# A nanobody against 2-iminobutanoate/2-iminopropanoate deaminase

Target, bacterial 2-iminobutanoate/2-iminopropanoate deaminase: MKNIKITCKNAPKAIGPYSHAVEASGKLLFVSGQLPVDPKTNKFVARGIVEQTQQALMNAKAILKTAGYELTDICKTTVFLSDIQNFTAMNQVYAEILGEVNPARSAFEVANLPLGALVEIELIASK

Starting nanobody, numbered sequentially: DVQLQASGGGSVQAGGSLRLSCVASQNLLSIYSIGWYRQVPGSQRERVALIGRRFTDYAGSVEGRFTISRDNAKNSIYLQMNNLKPEDSAVYYCRAYAGQSYWGQGTQVTVSS

This is the structural model for those sequences.
Amino acid sequence: MKNIKITCKNAPKAIGPYSHAVEASGKLLFVSGQLPVDPKTNKFVARGIVEQTQQALMNAKAILKTAGYELTDICKTTVFLSDIQNFTAMNQVYAEILGEVNPARSAFEVANLPLGALVEIELIASK
Amino acid sequence: DVQLQASGGGSVQAGGSLRLSCVASQNLLSIYSIGWYRQVPGSQRERVALIGRRFTDYAGSVEGRFTISRDNAKNSIYLQMNNLKPEDSAVYYCRAYAGQSYWGQGTQVTVSS
Repeated sequence: MKNIKITCKNAPKAIGPYSHAVEASGKLLFVSGQLPVDPKTNKFVARGIVEQTQQALMNAKAILKTAGYELTDICKTTVFLSDIQNFTAMNQVYAEILGEVNPARSAFEVANLPLGALVEIELIASK
Repeated sequence: DVQLQASGGGSVQAGGSLRLSCVASQNLLSIYSIGWYRQVPGSQRERVALIGRRFTDYAGSVEGRFTISRDNAKNSIYLQMNNLKPEDSAVYYCRAYAGQSYWGQGTQVTVSS
């Protein structure tokens, strides 16, 4: 079953690479929050928000592939930031990779992330 | 508005190669990503490849055989399709994502056994 994107005229307009809601009825895959750890070296990516966001999403992509899912199966994401000032730069990387998929999304600042990470991303896929 | 023109389809025997082209009316650097999709009659469109500034992605069914690339000077995106199989036969579409989606017209690819 295909994920169905919902747009609501009577809700605030979505200003970003996300949908108001996504209706999913397929087999669910829950992907643990991904930290920006390079799987080849098993070391934390000590770079800026652009590189860390890319690595976290690449790690999520690898897990999806192992489970037989595609990026286009993602229906929900949650983005944890250590500093909300990184939102715009994170969002540019996110839009490049997931913008046309347009999952339902929450993104917000948390007090701390493991390893001193700038970003952690968890997601749900359905197909 | 982004206008896209796809070309390069045709007929080929299994094991052969084709290269699809998609020309965009705007500078590719102003576009988040461009993808290639395919559709057989009676089925939904399937994304086969995506390219952004720092990211590429392929459907599992084509990984290792198809390569997406871009030429920013020519505002063009290419899909190199190698080791083609009969199940790759479809109408292929390019799509640009720039806050919303824009679609090119399809180009037919037919792979015979």

All structures and binding outcomes here are computed predictions, untested by experiment.

## The three CDR loops

What does Y32N, in the nanobody's CDR1, do to the starting design?

Prediction: The variant ranks lower. Y32 rests against target A95 and E96, whereas with asparagine the complex cannot be placed reliably. The smaller, polar side chain probably covers this helix surface less well.

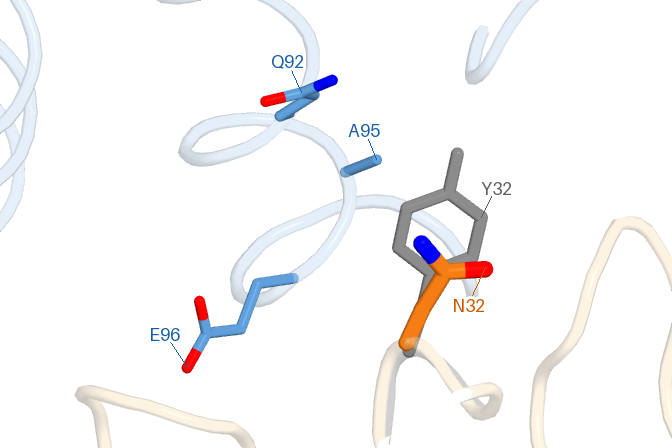
Y32N beside target Q92, A95 and E96, with the old side chain gray, the new one orange and target residues blue. In every panel, a dashed line is a polar contact in that particular model; the description keeps to bonds found in a majority of the models.

How does T56I in CDR2 compare with the incumbent, the best design so far?

Prediction: It ranks about level, so the starting design stays. Both residues hydrogen-bond to target K61 through the backbone, which needs no particular side chain.

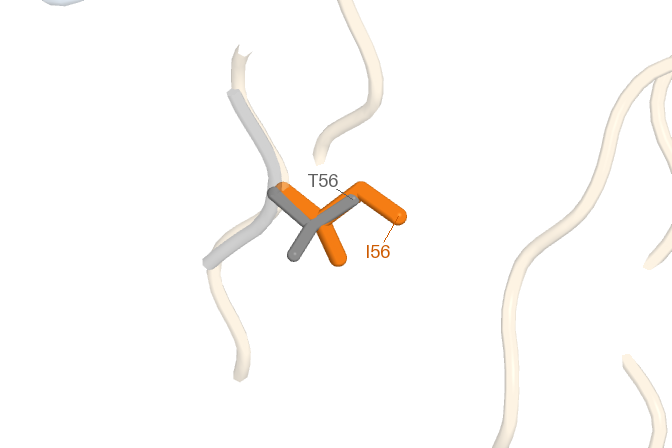
T56I, with no target residue near enough to draw.

What follows from Y97F in CDR3?

Prediction: The modelled interaction gets much weaker. Y97 lies against target G99 and E100, and the variant has no dependable binding position. Only the hydroxyl is removed, which suggests it matters, though the contacts do not show how.

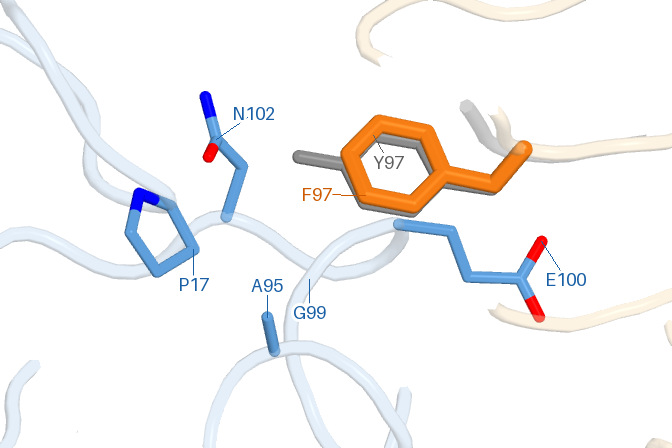
Y97F overlaid on the incumbent's pose, near target P17, A95, G99, E100 and N102.

How does the design respond to D57F in CDR2?

Prediction: The substitution is expected to hurt badly. D57 forms a salt bridge with target K61 and touches target L71. Phenylalanine might suit the leucine, but it has no charge to pair with the lysine, and the docking becomes uncertain.

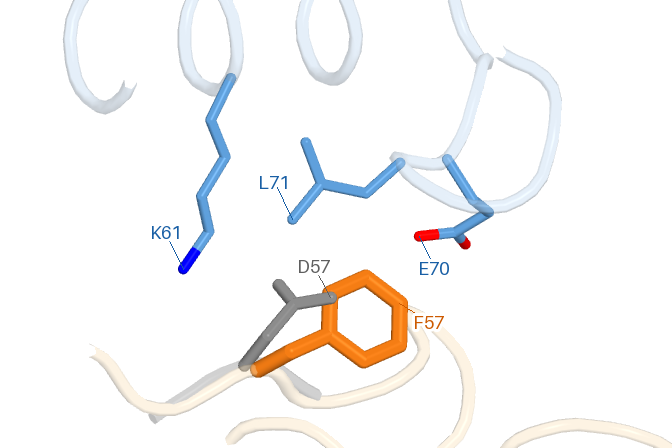
D57F overlaid on the incumbent's pose, near target K61, E70 and L71.

What is the effect of S33D in CDR1?

Prediction: It is predicted to impair binding severely. S33 only grazes target E96, and aspartate leaves the binding geometry unresolved. A larger, negatively charged side chain probably fits poorly beside that glutamate.

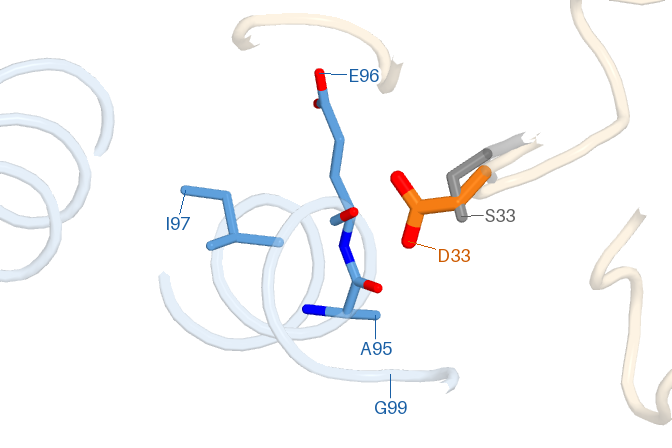
S33D overlaid on the incumbent's pose, near target A95, E96, I97 and G99.

## Around target E96 and E100

What happens with R53Q in CDR2?

Prediction: The modelled interaction gets stronger, and this design becomes the incumbent. Glutamine keeps the backbone hydrogen bond to target E96, and arginine had no salt bridge to lose. Further along the loop, nanobody D57 gains a salt bridge and Y58 a backbone hydrogen bond, both with target K65, although D57 also nears the like-charged target E70. The benefit may come from the loop settling differently.

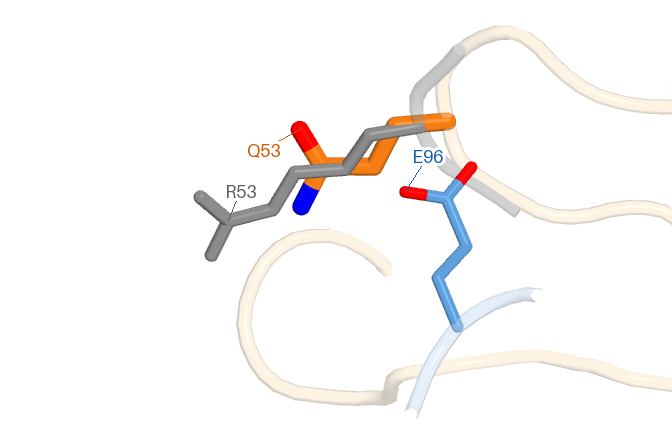
R53Q beside target E96.

With Q53 in place, how does Y32N fare?

Prediction: It ranks far lower. Where tyrosine lay against target A95 and E96, asparagine just brushes E96. Nanobody S33 gains a hydrogen bond to that residue's backbone, but nanobody R95 loses its bond to the backbone of target E100, and Y97 loses its packing there. The ring may help seat CDR3 as well as CDR1.

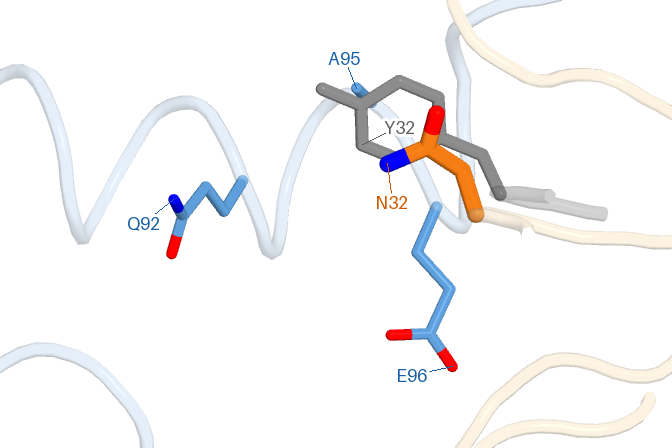
Y32N beside target Q92, A95 and E96.

What does Y97F do in the Q53 background?

Prediction: A large loss of binding is predicted. The tyrosine's fit against target G99 and E100 gives way to an uncertain arrangement, again suggesting that a ring alone is insufficient.

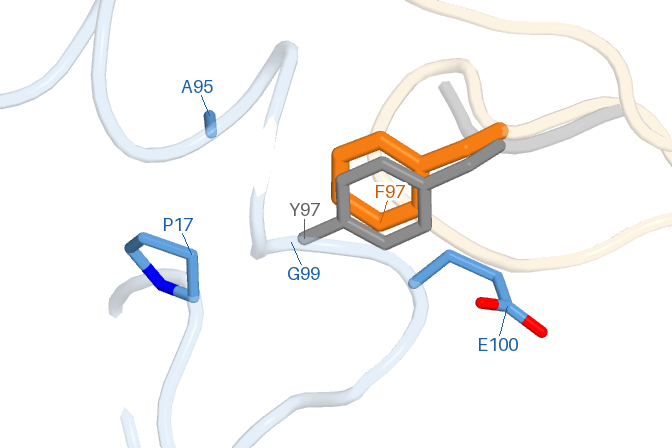
Y97F overlaid on the incumbent's pose, near target P17, A95, G99 and E100.

What comes of G52F in CDR2?

Prediction: The modelled interaction weakens sharply. G52 makes only glancing contact with target E96, and the variant finds no convincing placement. There may be no room for a ring, or the loop may need glycine's backbone freedom.

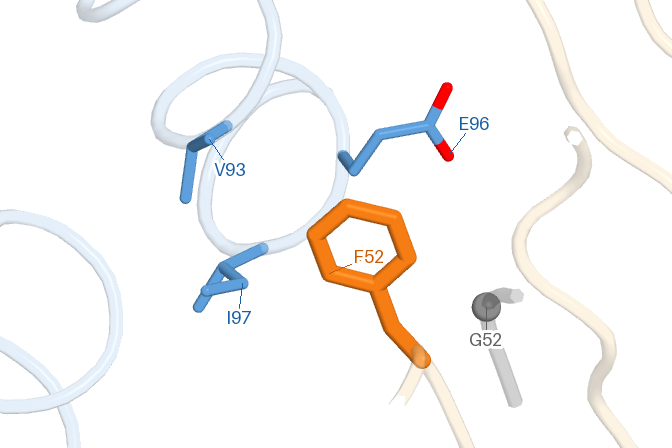
G52F beside target V93, E96 and I97.

## CDR3 and the far end of CDR2

How does S101G in CDR3 affect the complex?

Prediction: It is expected to help, and G101 joins Q53 in the incumbent. Neither serine nor glycine touches the target consistently, and nanobody R95 actually loses its packing against target E100 and its hydrogen bond to that residue's backbone. The contacts do not explain the gain.

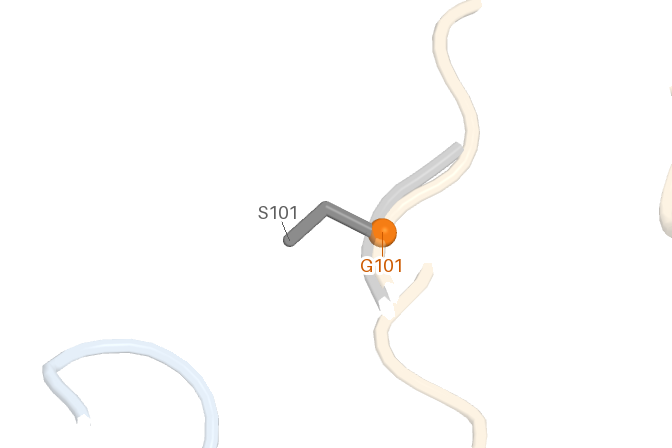
S101G, with no target residue near enough to draw.

Where does F55R in CDR2 rank?

Prediction: It ranks far below the incumbent. F55 nestles among target M58, K61, L71, E96 and I97, with a backbone hydrogen bond to E96. Arginine yields no trustworthy complex, probably because a charged group is poorly suited to the hydrophobic methionine, leucine and isoleucine.

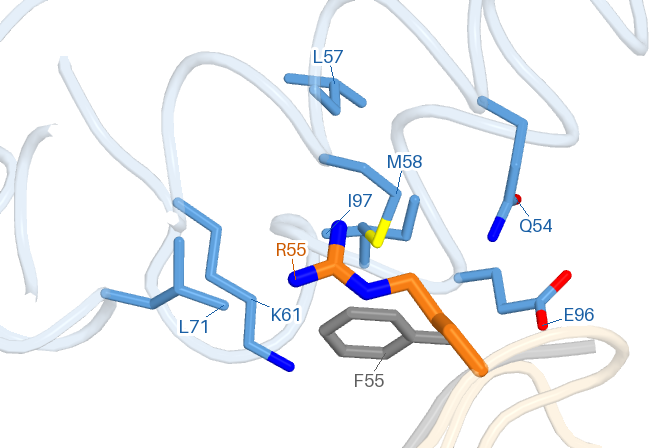
F55R overlaid on the incumbent's pose, near target Q54, L57, M58, K61, L71, E96 and I97.

What does Y58L in CDR2 change?

Prediction: It is predicted to strengthen binding, so the incumbent now carries R53Q/Y58L/S101G. Leucine keeps the backbone hydrogen bond to target K65, while nanobody R95 regains its packing against target E100. The new side chain adds no contact of its own, so its effect is probably indirect.

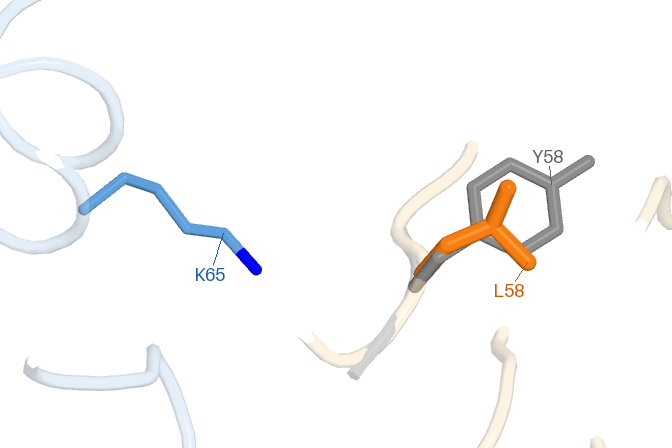
Y58L beside target K65.

What results from R95N in CDR3?

Prediction: The variant ranks much lower. Arginine lies against target E100 and forms a salt bridge with it, while asparagine offers only a hydrogen bond. Nanobody framework residues also lose their hold on E100: Y37 its hydrogen bond and packing, and R47 its salt bridge.

New contacts from nanobody Y32, S33 and R47, to target Q92, E96 and the L98 backbone respectively, do not compensate. R95 appears to anchor a network around the glutamate.

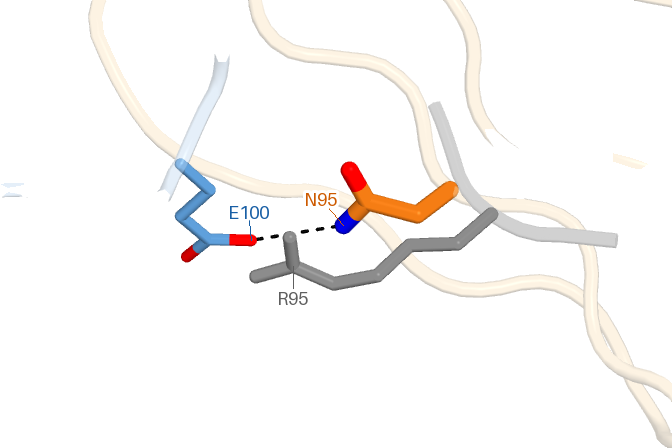
R95N beside target E100.

## The loops against the target's helices

What is the consequence of R54Y in CDR2?

Prediction: It is predicted to weaken binding greatly. Tyrosine retains the backbone hydrogen bonds to target Q54 and E96, and adds packing against both and against target V50. However, the salt bridge to E96 disappears. Nanobody Y32 and F55 also stop packing against E96, and framework Q44 leaves target K2. The charge pair seems worth more than the ring's added surface.

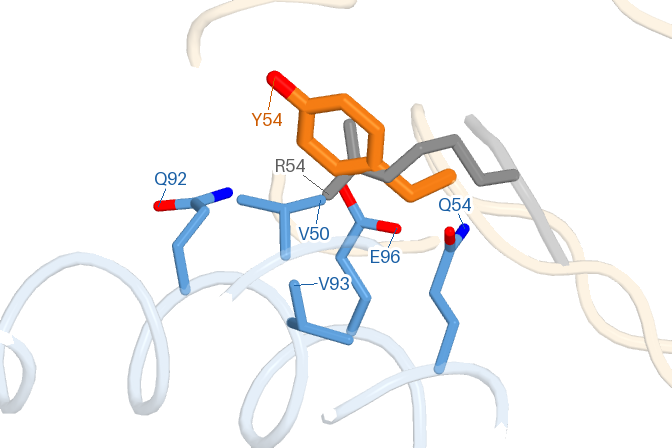
R54Y beside target V50, Q54, Q92, V93 and E96.

How does T56I fare on top of R53Q/Y58L/S101G?

Prediction: The modelled interaction is essentially unchanged, and the incumbent keeps T56. The backbone hydrogen bond to target K61 persists with either side chain.

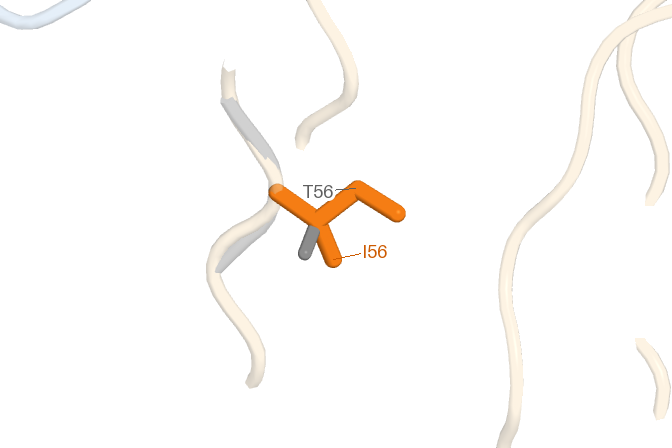
T56I, with no target residue near enough to draw.

What does S33Y do in CDR1?

Prediction: It is expected to hurt considerably. Serine skims target E96 and E100, while tyrosine leaves the nanobody's position in doubt. Since neutral tyrosine and charged aspartate both rank far lower, limited space is a plausible shared cause.

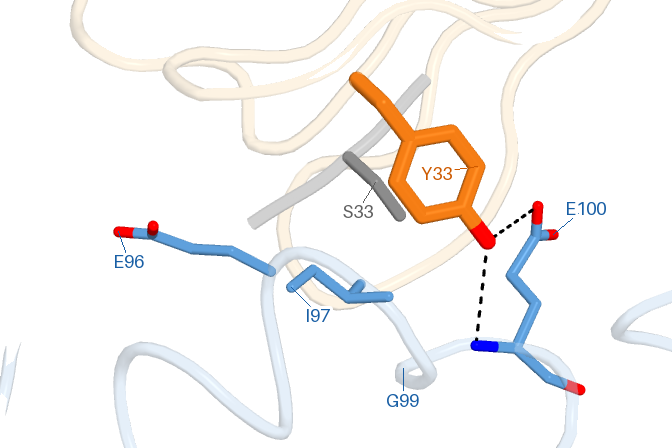
S33Y beside target E96, I97, G99 and E100.

How does D57W in CDR2 compare?

Prediction: The modelled interaction becomes far weaker. D57 now touches target K61 and L71 and forms salt bridges with target K61 and K65. Tryptophan removes the like charge near target E70, but cannot pair with the lysines, and no reliable complex emerges. As with phenylalanine, lost charge and added bulk could both contribute.

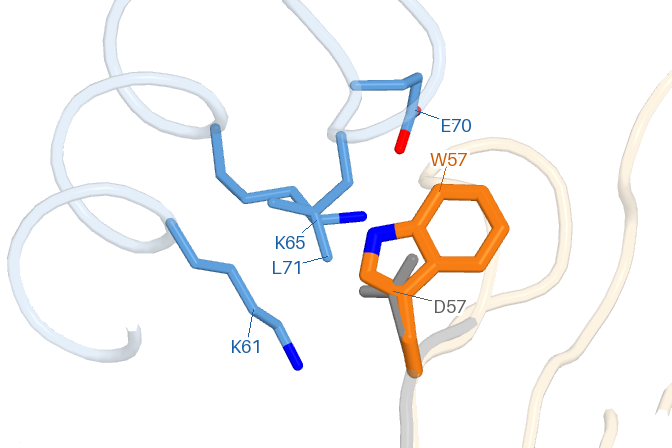
D57W overlaid on the incumbent's pose, near target K61, K65, E70 and L71.

What happens with F55N in CDR2?

Prediction: It is predicted to impair binding heavily. F55 sits against target M58, L71, E96 and I97 and hydrogen-bonds to E96 through the backbone. With asparagine, the docking is uncertain. Together with the arginine result, this suggests that the patch needs a hydrophobic partner.

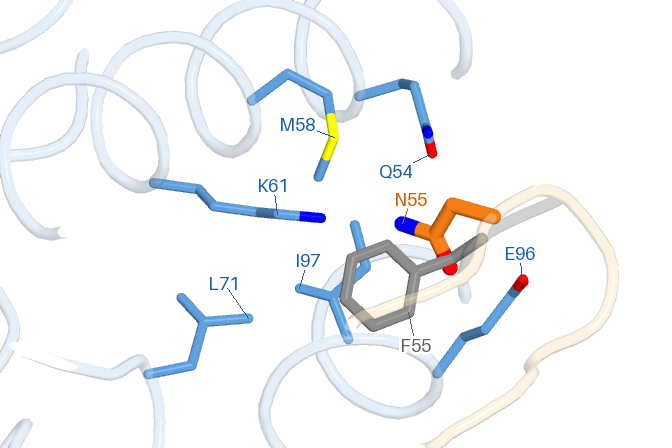
F55N overlaid on the incumbent's pose, near target Q54, M58, K61, L71, E96 and I97.

What is the outcome of Y97T in CDR3?

Prediction: The design ranks far lower. Tyrosine covers target G99 and E100, whereas threonine gives no settled binding arrangement. Phenylalanine keeps the ring and threonine offers a hydroxyl on a short side chain, yet neither stands in for tyrosine, so both reach and a polar tip may matter.

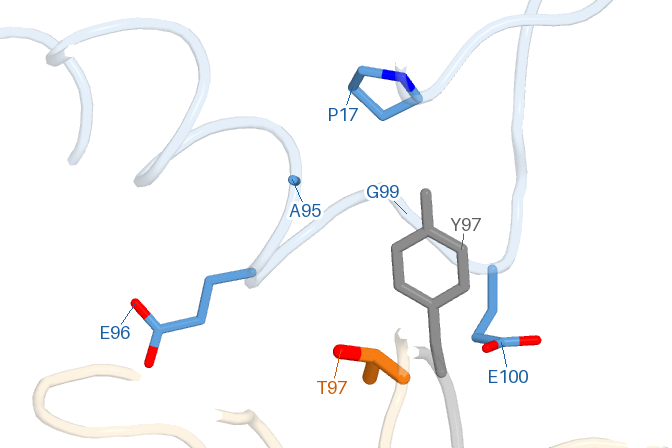
Y97T overlaid on the incumbent's pose, near target P17, A95, E96, G99 and E100.

## The resulting interface

The best design carries R53Q/Y58L/S101G. It ranks far above the starting nanobody, and its interface is predicted with confidence.

Final nanobody: DVQLQASGGGSVQAGGSLRLSCVASQNLLSIYSIGWYRQVPGSQRERVALIGQRFTDLAGSVEGRFTISRDNAKNSIYLQMNNLKPEDSAVYYCRAYAGQGYWGQGTQVTVSS

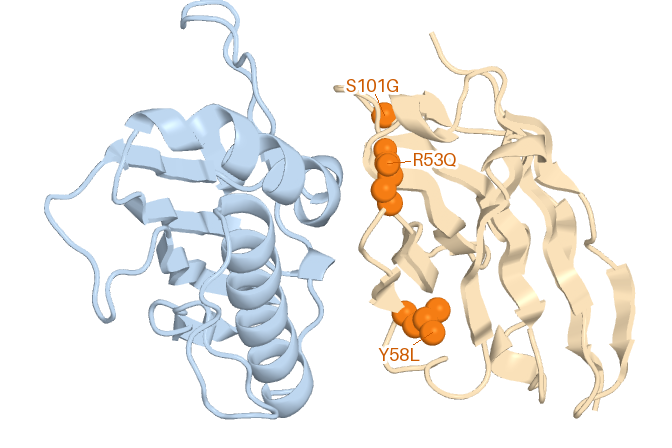
The final complex, with the target pale blue, the nanobody pale orange and the side chains that differ from the start as orange spheres.

The predictions favor complementary charges at three places. Nanobody R54 pairs with target E96. Nanobody R95 and R47 pair with target E100, supported by a hydrogen bond from Y37. Nanobody D57 pairs with target K61 and K65. Of these, positions 54, 57 and 95 were varied, and every neutral replacement ranks far lower.

They also favor aromatic side chains at three nanobody positions: F55 against the hydrophobic target M58, L71 and I97, Y32 against target A95 and E96, and tyrosine specifically at 97, against target G99 and E100.

The modelled gains come from Q53 and L58, which bond to the target through the backbone, and from G101, which makes no steady contact. Position 56 accepts threonine or isoleucine. On these predictions, a binder should avoid enlarging S33 or G52, putting a polar side chain at 55, or trading a salt bridge for aromatic bulk.